The target is a helix-turn-helix family protein from Carnobacterium maltaromaticum LMA28: MGGVGTGNREGRTVTSEPTLENVRMGDDSKWVPQRVTEADVEIGQALAAARERAGMQVREAAEASGIDKSVVTRIELGQRPCRVAELAALADAYGVDRVALFHAATAEI

The starting antibody Fv, with heavy (HC) and light (LC) chains each numbered sequentially: VH: EVQLVQSGAEVKKPGSSVKVSCKASGYTFNNKTISWVRQAPGQGLEWMGVIRFYLGKTNYAQKFQGRVTITADESTSTAYMELSSLRSEDTAVYYCARTGFPRPDGGFYWGQGTLVTVSS VL: NFMLTQPHSVSESPGKTVTISCTRSSGNILAGFVQWYQQRPGSAPTTVIYEGKKRPSGVPDRFSGSIDSSSNSASLTISGLKTEDEADYYCQSYDFKTGLDVFGGGTKLTVL

This is the structural model for those sequences.
């Protein structure tokens, strides 16, 4: 095991030793980070519907928006909050008005 | 220019099935979705369902769930709509349409329509 | 599921202005992208407004769209009416929850 450049996740302790990355894993139906809410699930569902209406695969949406494919997937599943800048980039990728997508994504919150 | 060209008119008996084709052509074609909409004589537009080619996903209006099957052949840029257990009230013009996503617009671009007449 | 309601018919004289309403029964009109289609007798529909107020290339600027969130409705306005505008007009929106397209019942525009 060669040297690790800048290491994995730095911790919590005073004089941090390099640590291995922490990876949070869960199945697709039960993985929810502690800071996501029902609103994030609603927003994600609406963003998935917008992508599907545009006829785009997740890979295409990621490429056009500049958002990593796995991040797009987690946002759509409600496993990661969508940032405002990410919403704007997805609207541009789908060729729809940013304000209209915002209303569609937040209409039931 | 993108065009959607549909198969010709059909006359069918009650209880039978009909399958209408919709071929997309033109080099601005970015065919990701095809929707099917019908219009009975003197009536309004009624959305039936959609197929999203790359996703292989379909959505059907509840009224047609179980009777409609929408399929596509991406290699020929052709979509198909099959409606089974035909009744006289299924007499209508059947349109295929695509959305303009992504731009230049989000509206439907329509085929010329296919008249399906269901009679004894 | 929601419905889009349009008046059955409207009429107006050449040169005048007409407005056709499209009211959403539940949920927010802003949550869907509203399109307007024109259908002349014997012809397939064509898009005259998309995303509430945008015009496709080739559509005259006398066609305009608007959204009124307080009445939960969209409107199509045609100014400087011409006899060629006599047609059926349909609004349409997308339900992002169900993945369904919803059409209004249509409005017959008569130009006297």
């Amino acid at each position: 095991m060669g040297g690790v450049g800048t290491g994995n996740r730095e911790g919590r302790t005073v004089t941090s030793e390099p640590t291995l990355e922490n990876v949070r894993m869960g199945d697709d139906s039960k993985w929810v980070p502690q800071r996501v809410t029902e609103a994030d699930v609603e927003i994600g569902q609406a963003l998935a519907a917008a992508r599907e209406r545009a006829g785009m695969q997740v890979r295409e949406a990621a490429e056009a928006s500049g958002i990593d494919k796995s991040v797009v997937t987690r946002i759509e599943l409600g496993q990661r909050p969508c940032r405002v800048a990410e919403l704007a980039a997805l609207a541009d990728a789908y060729g729809v008005d940013r304000v209209a997508l915002f209303h569609a994504a937040t209409a039931e919150i | 220019e993108v065009q959607l060209v549909q198969s010709g008119a059909e006359v069918k008996k009650p209880g039978s099935s009909v399958k209408v084709s919709c071929k997309a052509s033109g080099y601005t074609f970015n065919n990701k979705t095809i929707s099917w909409v019908r219009q009975a004589p003197g009536q309004g537009l009624e959305w039936m369902g959609v197929i999203r080619f790359y996703l292989g996903k379909t959505n059907y209006a509840q009224k047609f769930q179980g009777r409609v099957t929408i399929t596509a052949d991406e290699s020929t840029s052709t979509a198909y709509m099959e409606l089974s257990s035909l009744r006289s009230e299924d007499t209508a013009v059947y349109y295929c349409a695509r959305t303009g996503f992504p731009r230049p617009d989000g509206g439907f671009y329509w085929g010329q329509g296919t008249l399906v007449t269901v009679s004894s | 599921n929601f419905m889009l309601t349009q008046p059955h018919s409207v009429s107006e004289s050449p040169g005048k202005t007409v407005t056709i309403s499209c009211t959403r029964s539940s949920g927010n009109i802003l949550a869907g992208f509203v399109q307007w289609y024109q259908q002349r007798p014997g012809s397939a529909p064509t898009t005259v407004i998309y995303e509430g107020k945008k015009r496709p290339s080739g559509v005259p600027d006398r066609f305009s769209g608007s959204i009124d969130s307080s009445s939960n409705s969209a409107s199509l306005t045609i100014s400087g009416l011409k006899t060629e505008d006599e047609a059926d007009y349909y609004c349409q929106s997308y339900d992002f929850k169900t993945g369904l397209d919803v059409f209004g019942g249509g409005t017959k525009l008569t130009v006297l």

All structures and binding changes here come from a model's assessment of each variant, not from measurements.

What does arginine do in place of LC Gln35, a CDR-L1 residue that just grazes target Arg53?

Prediction: Predicted affinity is about the same, and the start remains the current lead. The arginine puts a like charge beside target Arg53, a cost perhaps offset by a new hydrogen bond from the HC Thr99 backbone to that residue.

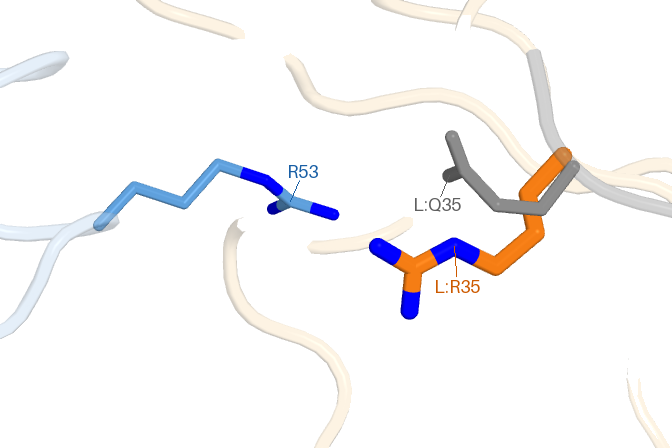
Arginine (orange) in place of LC Gln35 (gray), with target Arg53 (blue). In every panel, a dashed line is a polar contact in that particular model; a bond that most other predictions lack is treated as absent in the text.

What about methionine in place of HC Leu55, which lies against target Glu52, Met56 and Gln57 from CDR-H2?

Prediction: The mutation is computed to be neutral and is not kept. Methionine makes no lasting contact, while neighboring HC Tyr54 picks up target Met56, so the leucine's contacts seem dispensable.

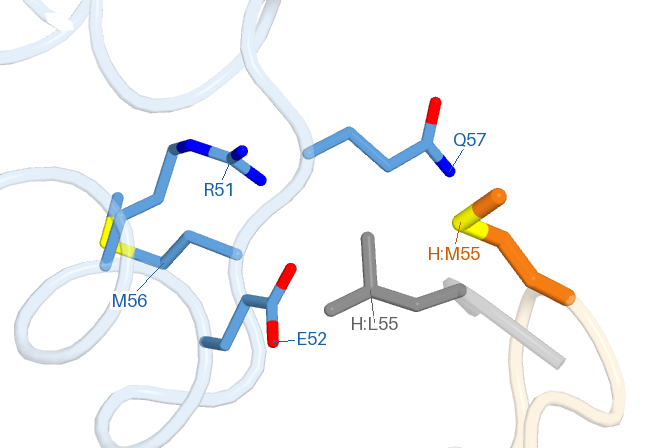
Methionine in place of HC Leu55, with target Arg51, Glu52, Met56 and Gln57.

How does serine fare in place of LC Phe33, the CDR-L1 ring resting on target Val96 and Ala100?

Prediction: This candidate is predicted to bind far more weakly and is dropped. Its position on the target is too uncertain to read contacts from, but a small polar group plausibly covers this hydrophobic patch poorly.

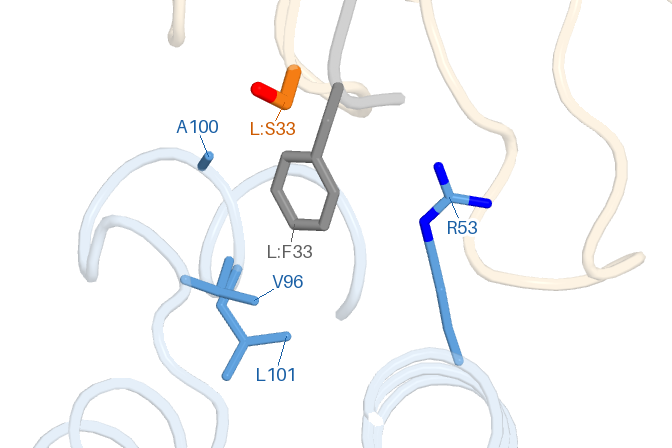
Serine in place of LC Phe33, with target Arg53, Val96, Ala100 and Leu101.

In CDR-H3, HC Arg103 touches target Gly95 and hydrogen bonds to its backbone. What happens with asparagine in its place?

Prediction: The mutation is predicted to be harmless, but is not adopted. The shorter side chain loses hold of the target, suggesting that this contact contributes little.

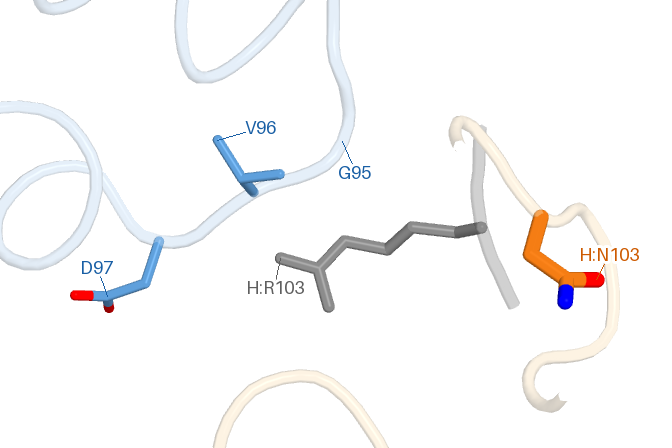
Asparagine in place of HC Arg103, with target Gly95, Val96 and Asp97.

What about arginine in place of LC Gly99, a CDR-L3 residue with no consistent target contact?

Prediction: Predicted affinity is higher, and this candidate becomes the current lead. The arginine lies against target Ala49 and forms a salt bridge with target Glu52, likely outweighing the hydrogen bond that HC Arg103 loses.

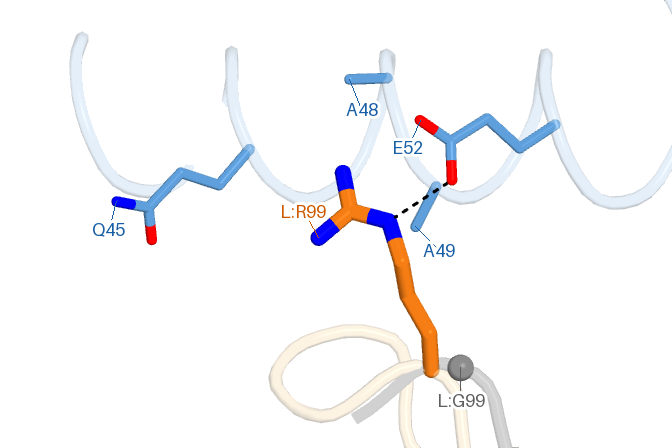
Arginine in place of LC Gly99, with target Gln45, Ala48, Ala49 and Glu52.

What does aspartate do in place of HC Leu55, which now touches target Glu52 and Gln57?

Prediction: It is expected to enhance affinity greatly, and joins LC Arg99 in the current lead. Aspartate itself has no stable target contact. However, HC Arg52 takes over from HC Lys57 in a salt bridge with target Glu52, and HC Tyr54 gains a hydrogen bond to target Arg51. Methionine shed the leucine's contacts without benefit, so the negative charge may help by organizing its neighbors.

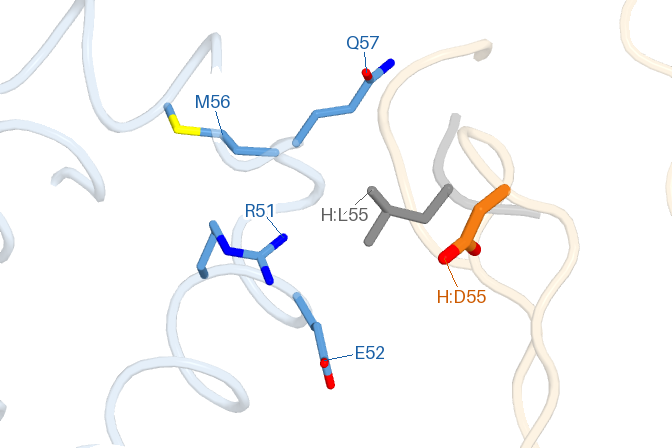
Aspartate in place of HC Leu55, with target Arg51, Glu52, Met56 and Gln57.

In CDR-L3, LC Phe96 covers Ala49, Ala50 and Ala104 on the target's helices. How does leucine fare in its place?

Prediction: Computed affinity hardly moves, so phenylalanine stays. Leucine reaches the same alanines plus target Ala46, suggesting that this nonpolar surface does not require an aromatic partner.

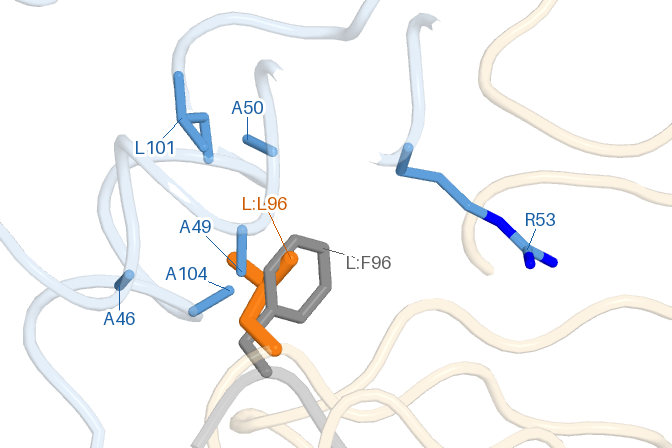
Leucine in place of LC Phe96, with target Ala46, Ala49, Ala50 and Ala104.

What happens with valine in place of LC Phe33, over target Val96 and Ala100?

Prediction: The mutation is predicted to be harmless, and the current lead stands. Valine loses the ring's contacts, but LC Asn28, Leu30 and Glu51 gain others that may compensate. It may fare better than serine because it is hydrophobic, or because the current lead is now more forgiving.

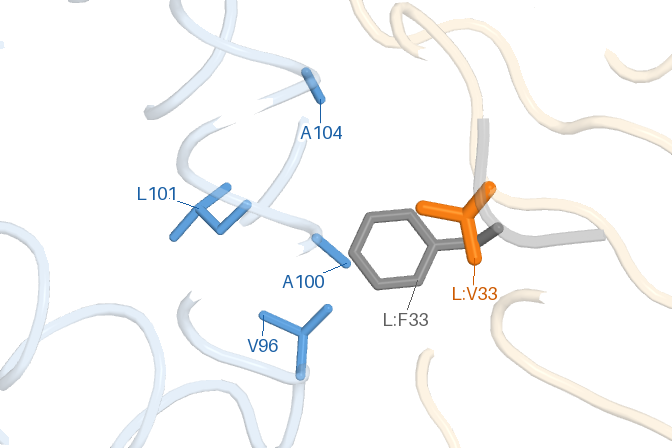
Valine in place of LC Phe33, with target Val96, Ala100, Leu101 and Ala104.

How about tryptophan in place of LC Phe96, against target Ala49, Ala50 and Ala104?

Prediction: It is computed to be strongly unfavorable and is set aside. Tryptophan touches the same alanines, while HC Tyr54 loses its hydrogen bond to target Arg51. The contacts hardly explain so large a drop, though extra bulk could shift how the antibody sits.

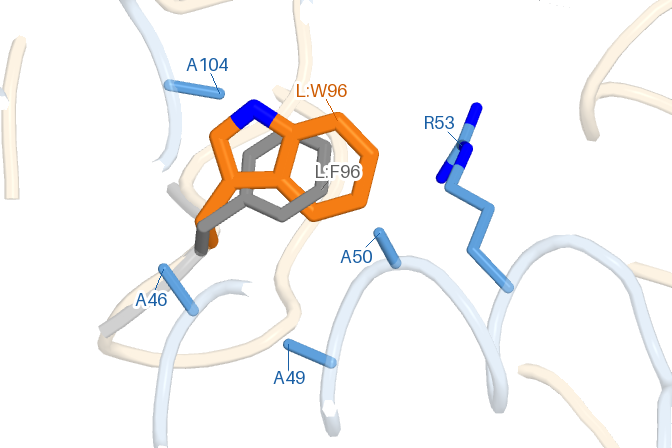
Tryptophan in place of LC Phe96, with target Ala46, Ala49, Ala50 and Ala104.

What does serine do in place of LC Asp101, which forms a salt bridge from CDR-L3 to target Arg53?

Prediction: Predicted affinity is much lower, so aspartate stays. The salt bridge disappears, as does the backbone hydrogen bond between HC Phe101 and target Arg53. New contacts elsewhere apparently cannot replace that pairing.

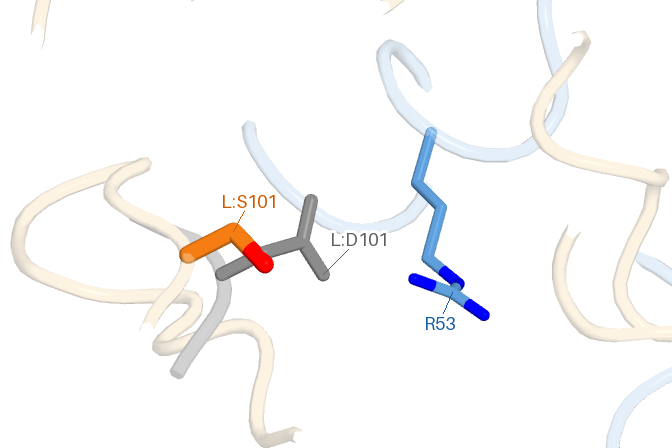
Serine in place of LC Asp101, with target Arg53.

What about histidine in place of LC Lys97, which leans on target Glu108 from CDR-L3?

Prediction: This candidate is predicted to bind about as tightly and is not carried forward. Histidine touches target Glu42, Ala46 and Glu108, and hydrogen bonds to target Glu42 and the Ala104 backbone. Repulsion may cancel these gains, as LC Asp95 now sits near target Glu108.

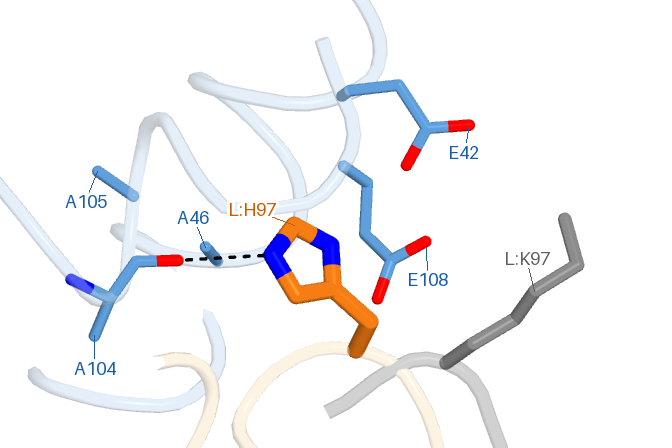
Histidine in place of LC Lys97, with the old binder overlaid on the new pose, beside target Glu42, Ala46, Ala104 and Glu108.

How does histidine fare in place of LC Tyr94, the CDR-L3 ring lying against target Arg53?

Prediction: It is expected to reduce affinity sharply and is dropped. Histidine keeps the contact and adds a hydrogen bond, but the backbone bond between HC Phe101 and target Arg53 is lost. The smaller ring may support the arginine less well.

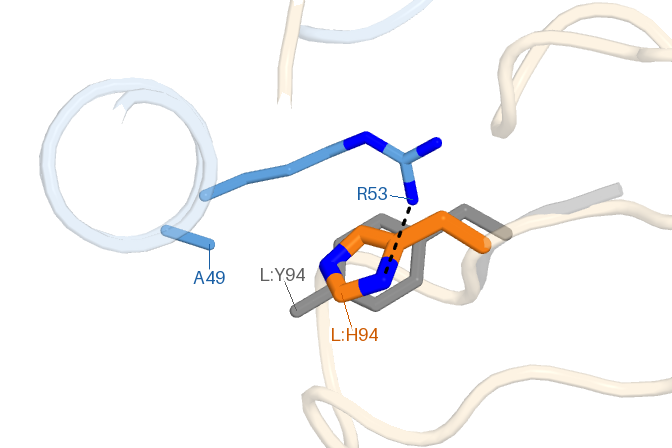
Histidine in place of LC Tyr94, with target Ala49 and Arg53.

And tryptophan in place of LC Tyr94, beside the same target arginine?

Prediction: The mutation is predicted to be harmful, and tyrosine stays. Tryptophan touches target Ala49 as well as Arg53, but HC Tyr54 loses its hydrogen bond to target Arg51, perhaps because the larger ring disturbs the fit.

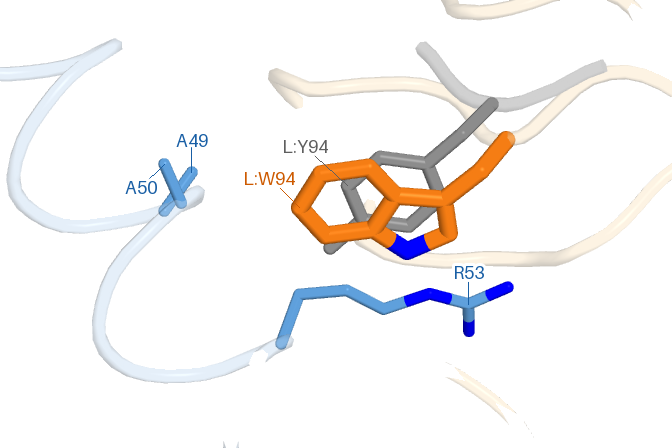
Tryptophan in place of LC Tyr94, with target Ala49, Ala50 and Arg53.

What does serine do in place of LC Ala31, a CDR-L1 residue that only brushes target His103, Ala104 and Ala107?

Prediction: Predicted affinity is essentially unchanged, and the current lead stands. Serine hydrogen bonds to the target His103 backbone, which may merely replace a bond to water.

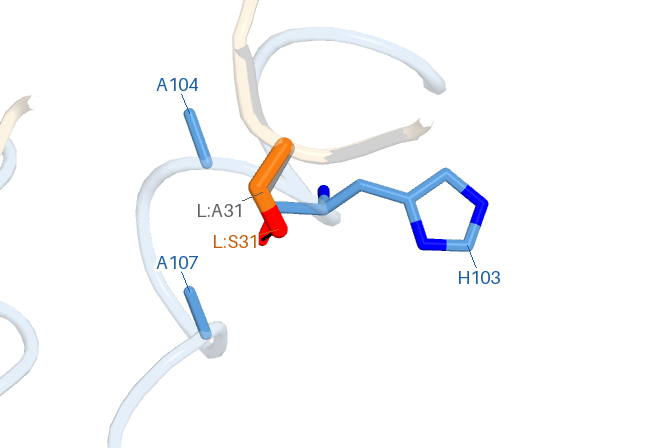
Serine in place of LC Ala31, with target His103, Ala104 and Ala107.

What happens with aspartate in place of LC Tyr94, where the ring meets target Arg53?

Prediction: This candidate is predicted to bind far more weakly and is not kept. Aspartate touches target Arg53 and forms a salt bridge with it, but LC Asp101 already supplies a countercharge. Together with histidine and tryptophan, this suggests that tyrosine's size and shape matter more than added polar bonds.

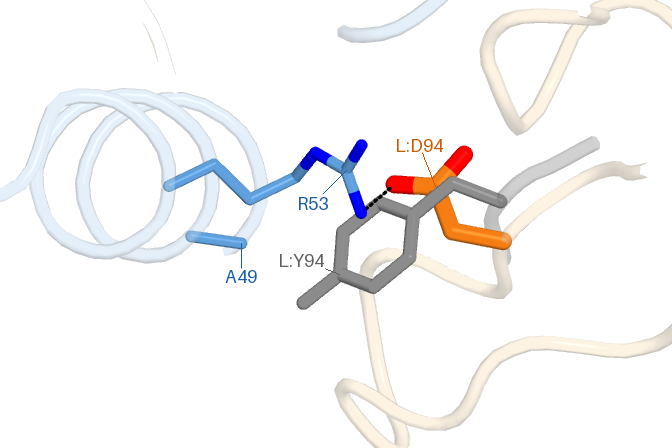
Aspartate in place of LC Tyr94, with target Ala49 and Arg53.

The best design overall, predicted to bind far more tightly than the start, has arginine in place of LC Gly99 and aspartate in place of HC Leu55: VH: EVQLVQSGAEVKKPGSSVKVSCKASGYTFNNKTISWVRQAPGQGLEWMGVIRFYDGKTNYAQKFQGRVTITADESTSTAYMELSSLRSEDTAVYYCARTGFPRPDGGFYWGQGTLVTVSS VL: NFMLTQPHSVSESPGKTVTISCTRSSGNILAGFVQWYQQRPGSAPTTVIYEGKKRPSGVPDRFSGSIDSSSNSASLTISGLKTEDEADYYCQSYDFKTRLDVFGGGTKLTVL

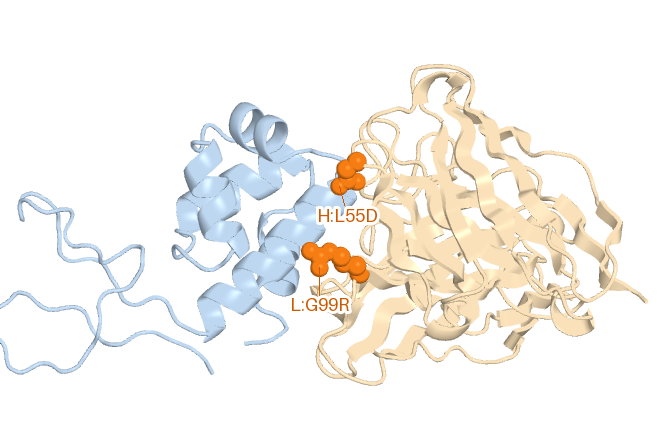
The final complex, with the target pale blue, the binder pale orange, and LC Arg99 and HC Asp55 as orange spheres.

The predictions favor a binder built around target Glu52 and Arg53. The glutamate takes positive partners, HC Arg52 and LC Arg99. The arginine wants a negative charge at LC 101 and tyrosine at LC 94, alongside a backbone hydrogen bond with HC Phe101. Aspartate is favored at HC 55, apparently for its effect on HC Arg52 and Tyr54.

The target's nonpolar patches suit phenylalanine or leucine at LC 96, and phenylalanine at LC 33, where valine is also tolerated. The predictions argue against tryptophan at LC 96, serine at LC 33 or 101, and histidine, tryptophan or aspartate at LC 94. Extra hydrogen bonds from LC 31 or 97 bring no clear gain in predicted affinity.